# Substitutions in a nanobody against a bacterial DUF501 domain-containing protein

Target, a bacterial DUF501 domain-containing protein: MVSEYEMKILAEQLGRLPREVRAIERYCPLGHPQVIRVYPLIGEKPFPTLFWLTCPSLIQQISRLEYQGVIEIVERLVQVDVSFRARYHKDHRTYITERWAELSEDDRRWVEAKGLRLVFMERGIGGVRDWDTVKCLHMHYAHHQARENVIGRWLDDHYAIVECQAKS

Starting nanobody, numbered sequentially along its chain: QVQLVESGGGLVQAGGSLRLSCAASGSIFSISSMGWYRQAPGKQRELVAAIFFDGGTEYADSVKGRFTLSRDNAKNTVYLQMNSLKPEDTAVYYCNVRSILEYWGQGTQVTVSS

Computed backbone of the complex, before any changes:
Amino acid sequence: MVSEYEMKILAEQLGRLPREVRAIERYCPLGHPQVIRVYPLIGEKPFPTLFWLTCPSLIQQISRLEYQGVIEIVERLVQVDVSFRARYHKDHRTYITERWAELSEDDRRWVEAKGLRLVFMERGIGGVRDWDTVKCLHMHYAHHQARENVIGRWLDDHYAIVECQAKS
Amino acid sequence: QVQLVESGGGLVQAGGSLRLSCAASGSIFSISSMGWYRQAPGKQRELVAAIFFDGGTEYADSVKGRFTLSRDNAKNTVYLQMNSLKPEDTAVYYCNVRSILEYWGQGTQVTVSS
């Protein structure tokens, strides 16, 4: 479903060709790919990350927030705010459900036969085993842009994160 | 697979200088940011400096004016020039790469004697 032309754009954005791309979930206002969905099994190994940011500007903006200590701020919110934590845990469950459904029936059988089911069922967004922790912001922002994610929404509410736009 | 290799650590007298290097072996995304953290015994890891793919930098307040971070994109290498070193700069220094994927080095010891 992703065209050869779009795959070339993704390779330029990332500096290498991404593997197992299933869809472009979001384009920026200039029409460039911004979020992709990736098959969660790559080369017979679990790849528990379903959505990736591809826009270089967004990736840098999120990385800047990470270096500024925003991961720790959001993790503290998860640990002290019961309502925020409940929504965050729902985001993990929704993500896990969608990731499992992404696998073909044959690949689900293969995953179970290899004893890898728990990786898919228990690893949350960003690969975390403890759902009260936050490993990175990129995966939450990608999830927010493609679906719903409480961390991604919180980031938009608290920081001026800007999508690529036509210059006026 | 990406491995980050730190070098340049060691023992130095207060007021001295060291230059840390961190080279990425393997393919990293060209849009990656690179940085240094440090951790002293009994303390939490803290940011020292970060450099973004557009060349922008951020420094911890405790190192501003003394440390300089630079990047050689052709070599996938970041350098931390550390001048006017103080005993409180003693720590294990860790290289970090951030993008949609994150990598950490194994650390290099910096010891500043008074």

All structures and binding effects described here were predicted by computation, not measured.

## Round 1: S27T, S30D, F52I, I100Y

This variant was predicted to bind far worse than the starting design, which remained the template. No reliable pose emerged. Binder Phe52 had lain against target Gln60, Arg64 and Tyr67, and binder Ile100 against target Trp52, Leu53 and Ile59; reshaping either side chain may have spoiled the fit.

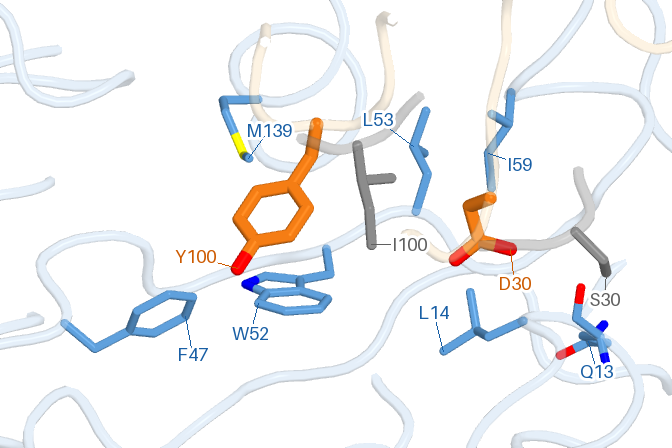
I100Y and S30D overlaid on the template's pose (old side chains gray, new orange), near target Leu14, Trp52 and Ile59 (blue). In every panel, a dashed line is a polar contact in that particular model; the description keeps to bonds found in a majority of the models.

## Round 2: S30E, I31Q, F52Q

Following these substitutions, the binder was expected to hold far less tightly. It adopted another pose, losing the backbone hydrogen bond from its residue 30 to target Leu14. Its Gln31 reached target Trp52 and Met139, but its Gln52, lacking the aromatic ring, found no stable partner.

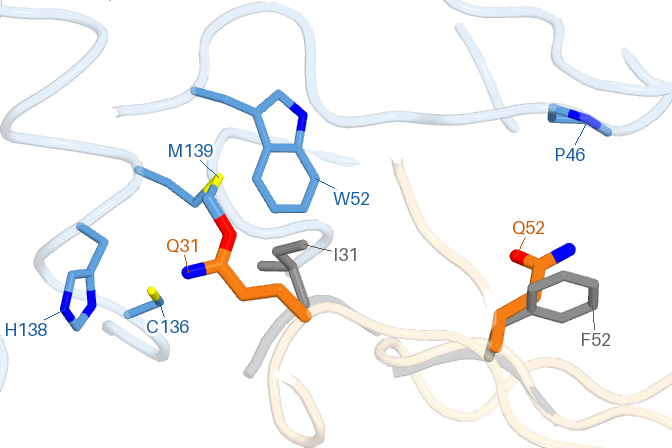
I31Q and F52Q near target Trp52 and Met139, with the template overlaid on the new pose.

## Round 3: F53I

With F53I, the modelled complex seemed more tightly bound and became the template. The smaller side chain left target Pro56 but stayed against Gln60. Binder Asn96 and Arg98 gained backbone hydrogen bonds to target Tyr67, and Arg98 another to target Ser63, while binder Phe29 and Ser30 lost contacts. Trimming the ring perhaps let the binder settle against this helix.

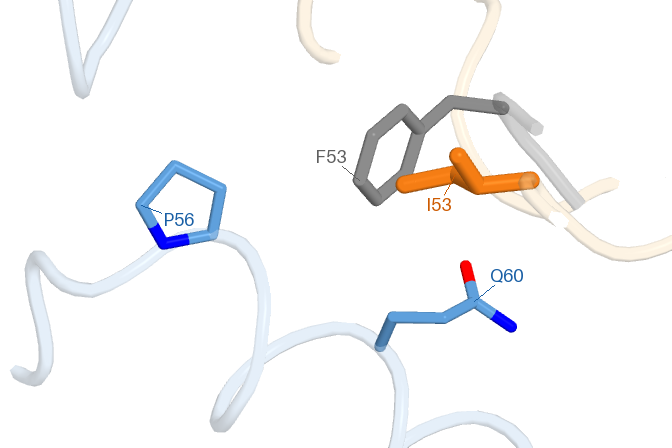
F53I beside target Pro56 and Gln60.

## Round 4: F29L, I53Y, N96D, L101D

The prediction here was far worse binding. Binder Asp96 still hydrogen-bonded to target Tyr67, but the backbone bonds gained in round 3 vanished. Binder Asp101 also lost leucine's contact with target Trp52. Placing carboxylates near aromatic surfaces was plausibly costly.

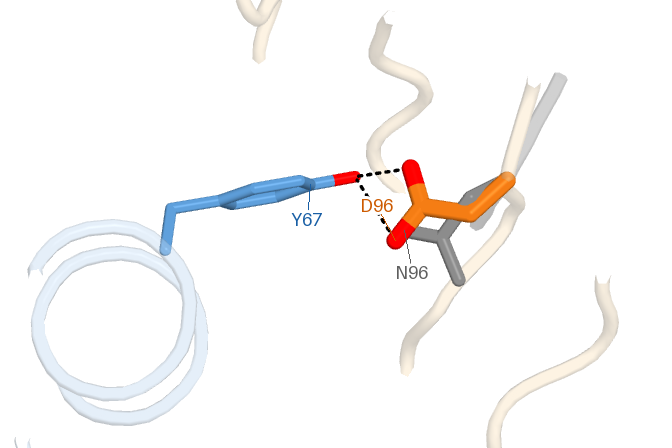
N96D beside target Tyr67.

## Round 5: R98V

Following R98V alone, predicted binding fell sharply, and no dependable pose remained. Binder Arg98 had rested against target Glu66 and Tyr67 and formed a salt bridge with Glu66. Valine offered neither the reach nor the charge, which probably explained the loss.

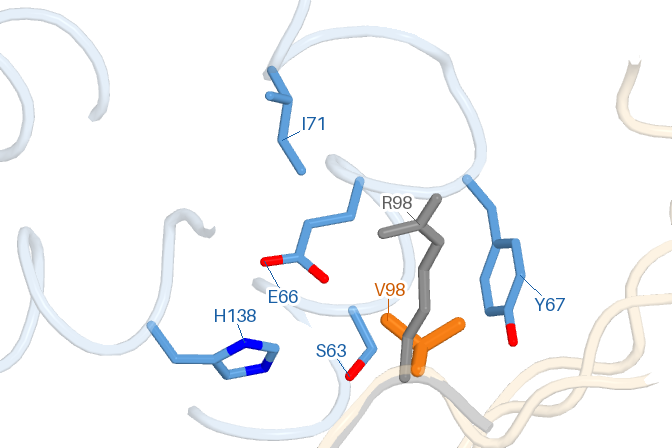
R98V overlaid on the template's pose, near target Ser63, Glu66 and Tyr67.

## Round 6: F52Y, E58I, S99D, L101D

With these substitutions, the computed complex seemed far looser, its pose uncertain. Isoleucine could not reproduce binder Glu58's hydrogen bond to target Gln68, and aspartate was an unlikely replacement for binder Leu101 against target Trp52. No single cause could be separated.

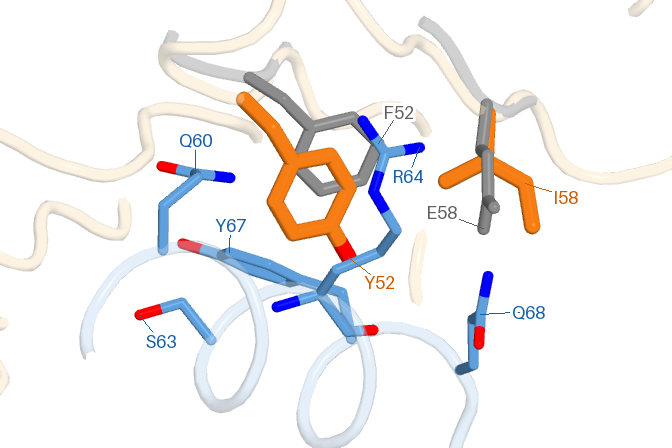
F52Y and E58I overlaid on the template's pose, near target Arg64, Tyr67 and Gln68.

## Round 7: I28L, F29V, S99T, I100Q

This variant was predicted to bind about the same, so the template stayed. Binder Gln100 kept isoleucine's partners, reached target His138 and Met139, and hydrogen-bonded to the target's Leu53 backbone. Binder Leu28 met target Leu14, but binder Thr99 lost the backbone bond to target His138. Gains and losses may have cancelled.

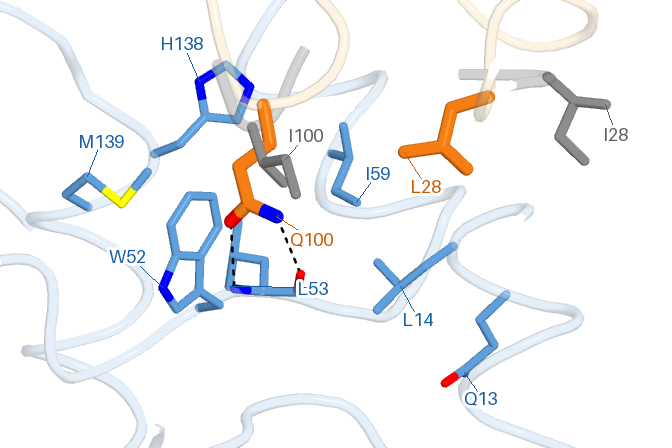
I100Q and I28L near target Leu14, Trp52, Leu53 and His138.

## Round 8: F52H, D54Y, R98W, I100L

Following these changes, the binder was expected to hold far more weakly. In a different pose, its His52 and Trp98 both lay against target Lys45 instead of Tyr67. The salt bridges from binder positions 54 and 98 to target Arg64 and Glu66 were gone, suggesting that the original site had lost its anchors.

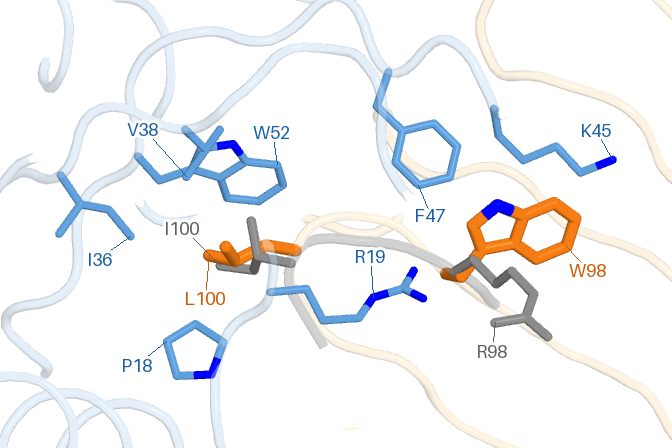
I100L and R98W near target Pro18, Lys45 and Trp52, with the template overlaid on the new pose.

## Round 9: S30G, G56S, S99G, L101F

With this set, the modelled complex seemed tighter, and all four substitutions entered the template. Binder Phe101 spanned target Phe47, Trp52 and Met139, a nonpolar patch suited to a ring, where leucine had met only Trp52. Binder Ser56 added a hydrogen bond to target Arg64. The binder's Gly30 restored the backbone bond to target Leu14, and its Gly99 kept the one to target His138. Any of these could have contributed.

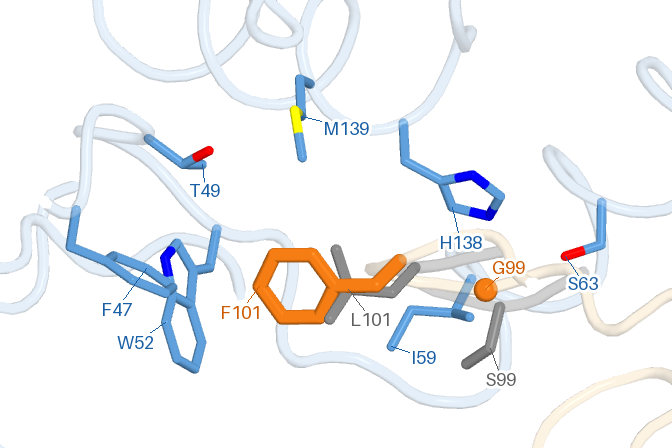
L101F and S99G near target Phe47, Trp52, His138 and Met139.

## Round 10: S33Q, R98K, I100S

Here the prediction was much weaker binding, although binder Lys98 preserved the salt bridge to target Glu66 and binder Gln33 reached target Gln60 and Ser63. Binder Ser100 bonded to the target's Leu53 backbone but left Ile59, while binder Phe29 withdrew from target Leu14, Arg16 and Pro18. Lost packing may have outweighed the additions.

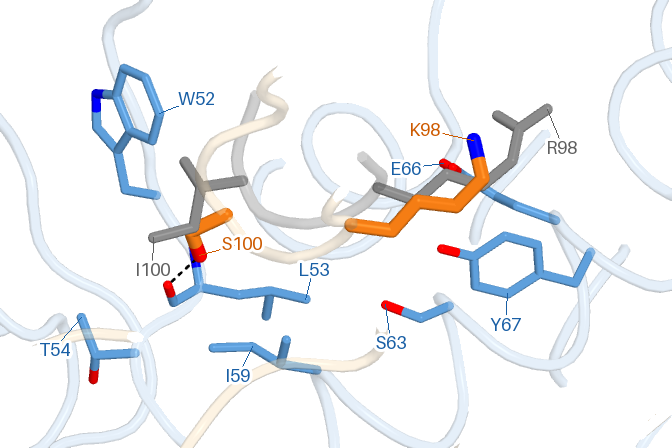
I100S and R98K near target Leu53, Ile59 and Glu66.

## Round 11: S27G, F52W, D54R, G99P

Following these substitutions, computed binding dropped steeply, leaving no trustworthy pose. Proline lacks an amide hydrogen and restricts the backbone, so it may have disrupted binder Gly99's bond to target His138. D54R also reversed a charge near target Arg64, and F52W might have crowded the same helix.

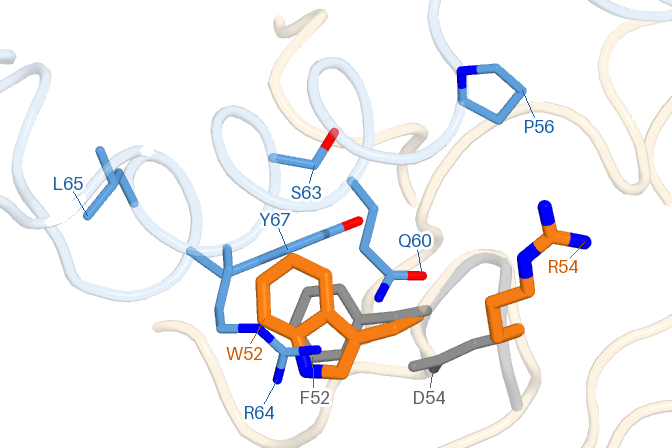
D54R and F52W overlaid on the template's pose, near target Gln60, Arg64 and Tyr67.

## Round 12: F52N, I53L, G99D, F101L

With these changes, the predicted complex seemed far looser and could not be placed reliably. The binder had given up two rings: Phe52 against target Tyr67, and Phe101 against target Phe47, Trp52 and Met139. Reduced nonpolar contact was a likely contributor.

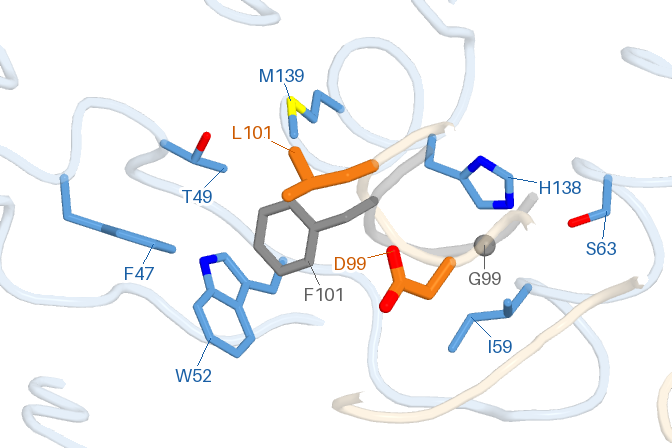
F101L and G99D overlaid on the template's pose, near target Phe47, Trp52 and His138.

## Round 13: F29Y, S33G, S56T

This variant was predicted to bind better and became the template. Binder Tyr29 kept the ring's packing against target Leu14, Arg16, Pro18 and Trp52 and added a hydrogen bond, presumably through its hydroxyl, to the target's Leu17 backbone. Binder Gly33 made a backbone bond to target Tyr67, and binder Thr56 still bonded to target Arg64. Elsewhere the binder's Ser32 gained contacts while its Gly35 and Ile53 lost some, so credit belonged to the set.

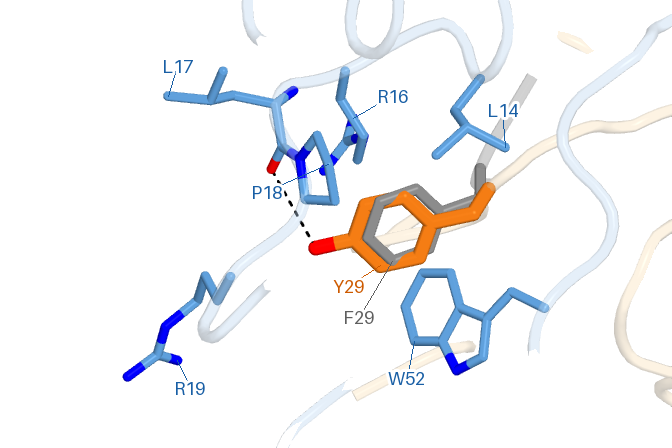
F29Y near target Arg16, Leu17, Pro18 and Trp52.

## Round 14: Y29W

Following Y29W, the binder was expected to hold about as tightly as the template, which kept tyrosine. Tryptophan, also an aromatic hydrogen-bond donor, retained the packing and the bond to target Leu17. Binder Ser32 and Asp54 lost some contacts without an evident net cost.

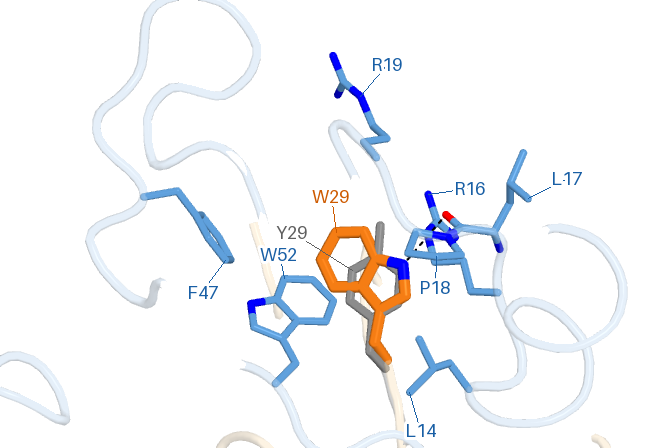
Y29W near target Leu14, Leu17, Pro18 and Trp52.

## Round 15: S27R, Y29W, S32T

With this trio, the modelled complex seemed far more loosely bound. Binder Arg27 only grazed target Arg16, to which serine had hydrogen-bonded, and binder Trp29 lacked the bond to target Leu17. Binder Thr32 kept serine's contacts. Since Y29W alone had been tolerated, repulsion between the arginines was a plausible cause.

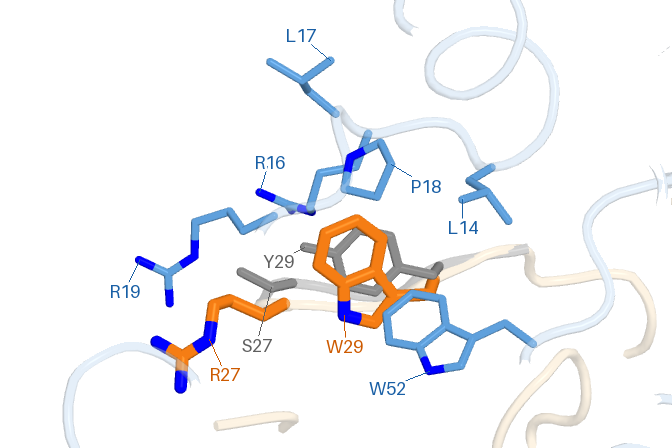
Y29W and S27R near target Arg16, Leu17 and Trp52.

## Round 16: S27A, D54G, R98N, I100E

The prediction for this variant was far worse binding, with no convincing pose. It removed the binder side chains that had bonded to target Arg16, Arg64 and Glu66, and put a charge where binder Ile100 had met nonpolar residues. Each change could have hurt.

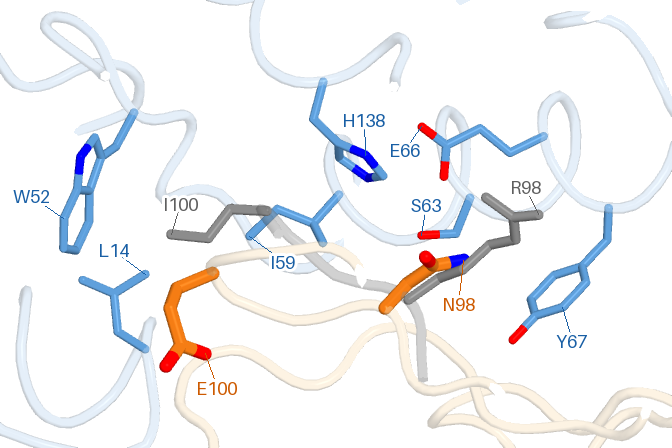
I100E and R98N overlaid on the template's pose, near target Trp52, Ile59 and Glu66.

## Round 17: G26L, Y29F, D54E

Following these substitutions, the binder was expected to hold less tightly. Its Leu26 lost glycine's backbone bond to target Arg16, and its Phe29 kept the packing but not the bond to target Leu17. Binder Glu54 preserved aspartate's links to target Gln60 and Arg64, making the missing hydrogen bonds the likelier explanation.

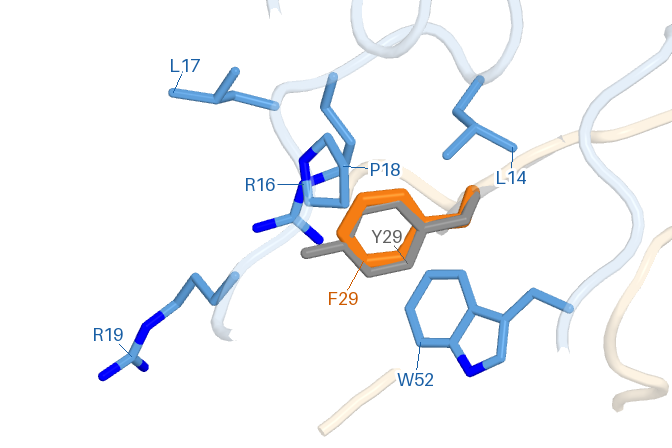
Y29F near target Arg16, Leu17 and Pro18.

## The final design

The round 13 design was the best overall, predicted to bind far better than the start. It carried F29Y, S30G, S33G, F53I, G56T, S99G and L101F.

Final sequence: QVQLVESGGGLVQAGGSLRLSCAASGSIYGISGMGWYRQAPGKQRELVAAIFIDGTTEYADSVKGRFTLSRDNAKNTVYLQMNSLKPEDTAVYYCNVRGIFEYWGQGTQVTVSS

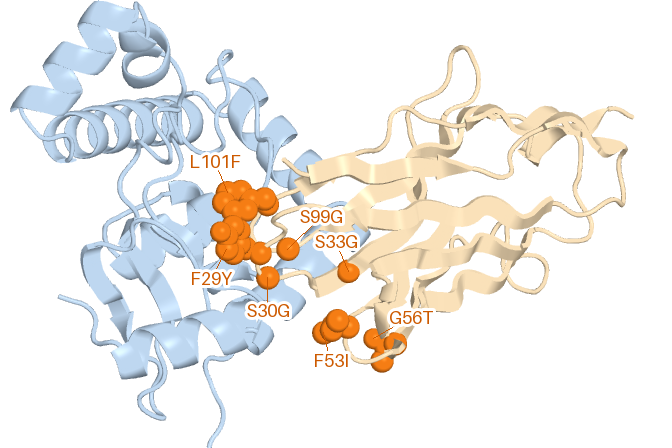
The final complex, with the target pale blue, the binder pale orange and side chains that differ from the start as orange spheres.

## What this target wants from a binder

Along the target helix bearing Gln60, Arg64, Glu66 and Tyr67, the predictions favored a binder with phenylalanine at 52, arginine at 98, isoleucine over phenylalanine at 53, and acidic or hydroxyl side chains at 54, 56 and 58. Binder Tyr37, Leu47, Ala50 and Asn96 helped surround target Tyr67.

Around target Trp52, they favored binder Phe101, Ile100 (glutamine was tolerated in one combination) and an aromatic hydrogen-bond donor at 29. Glycines at binder positions 26, 30, 33 and 99 supplied backbone hydrogen bonds, and binder Ser27 suited target Arg16.

The predictions argued against replacing binder Phe52 or Arg98: every variant that did so fared far worse, although only R98V was tested alone. On the weaker evidence of combined substitutions, they also discouraged acidic residues at binder positions 96 and 99 to 101, and arginine at 27 or 54, near the target's own arginines.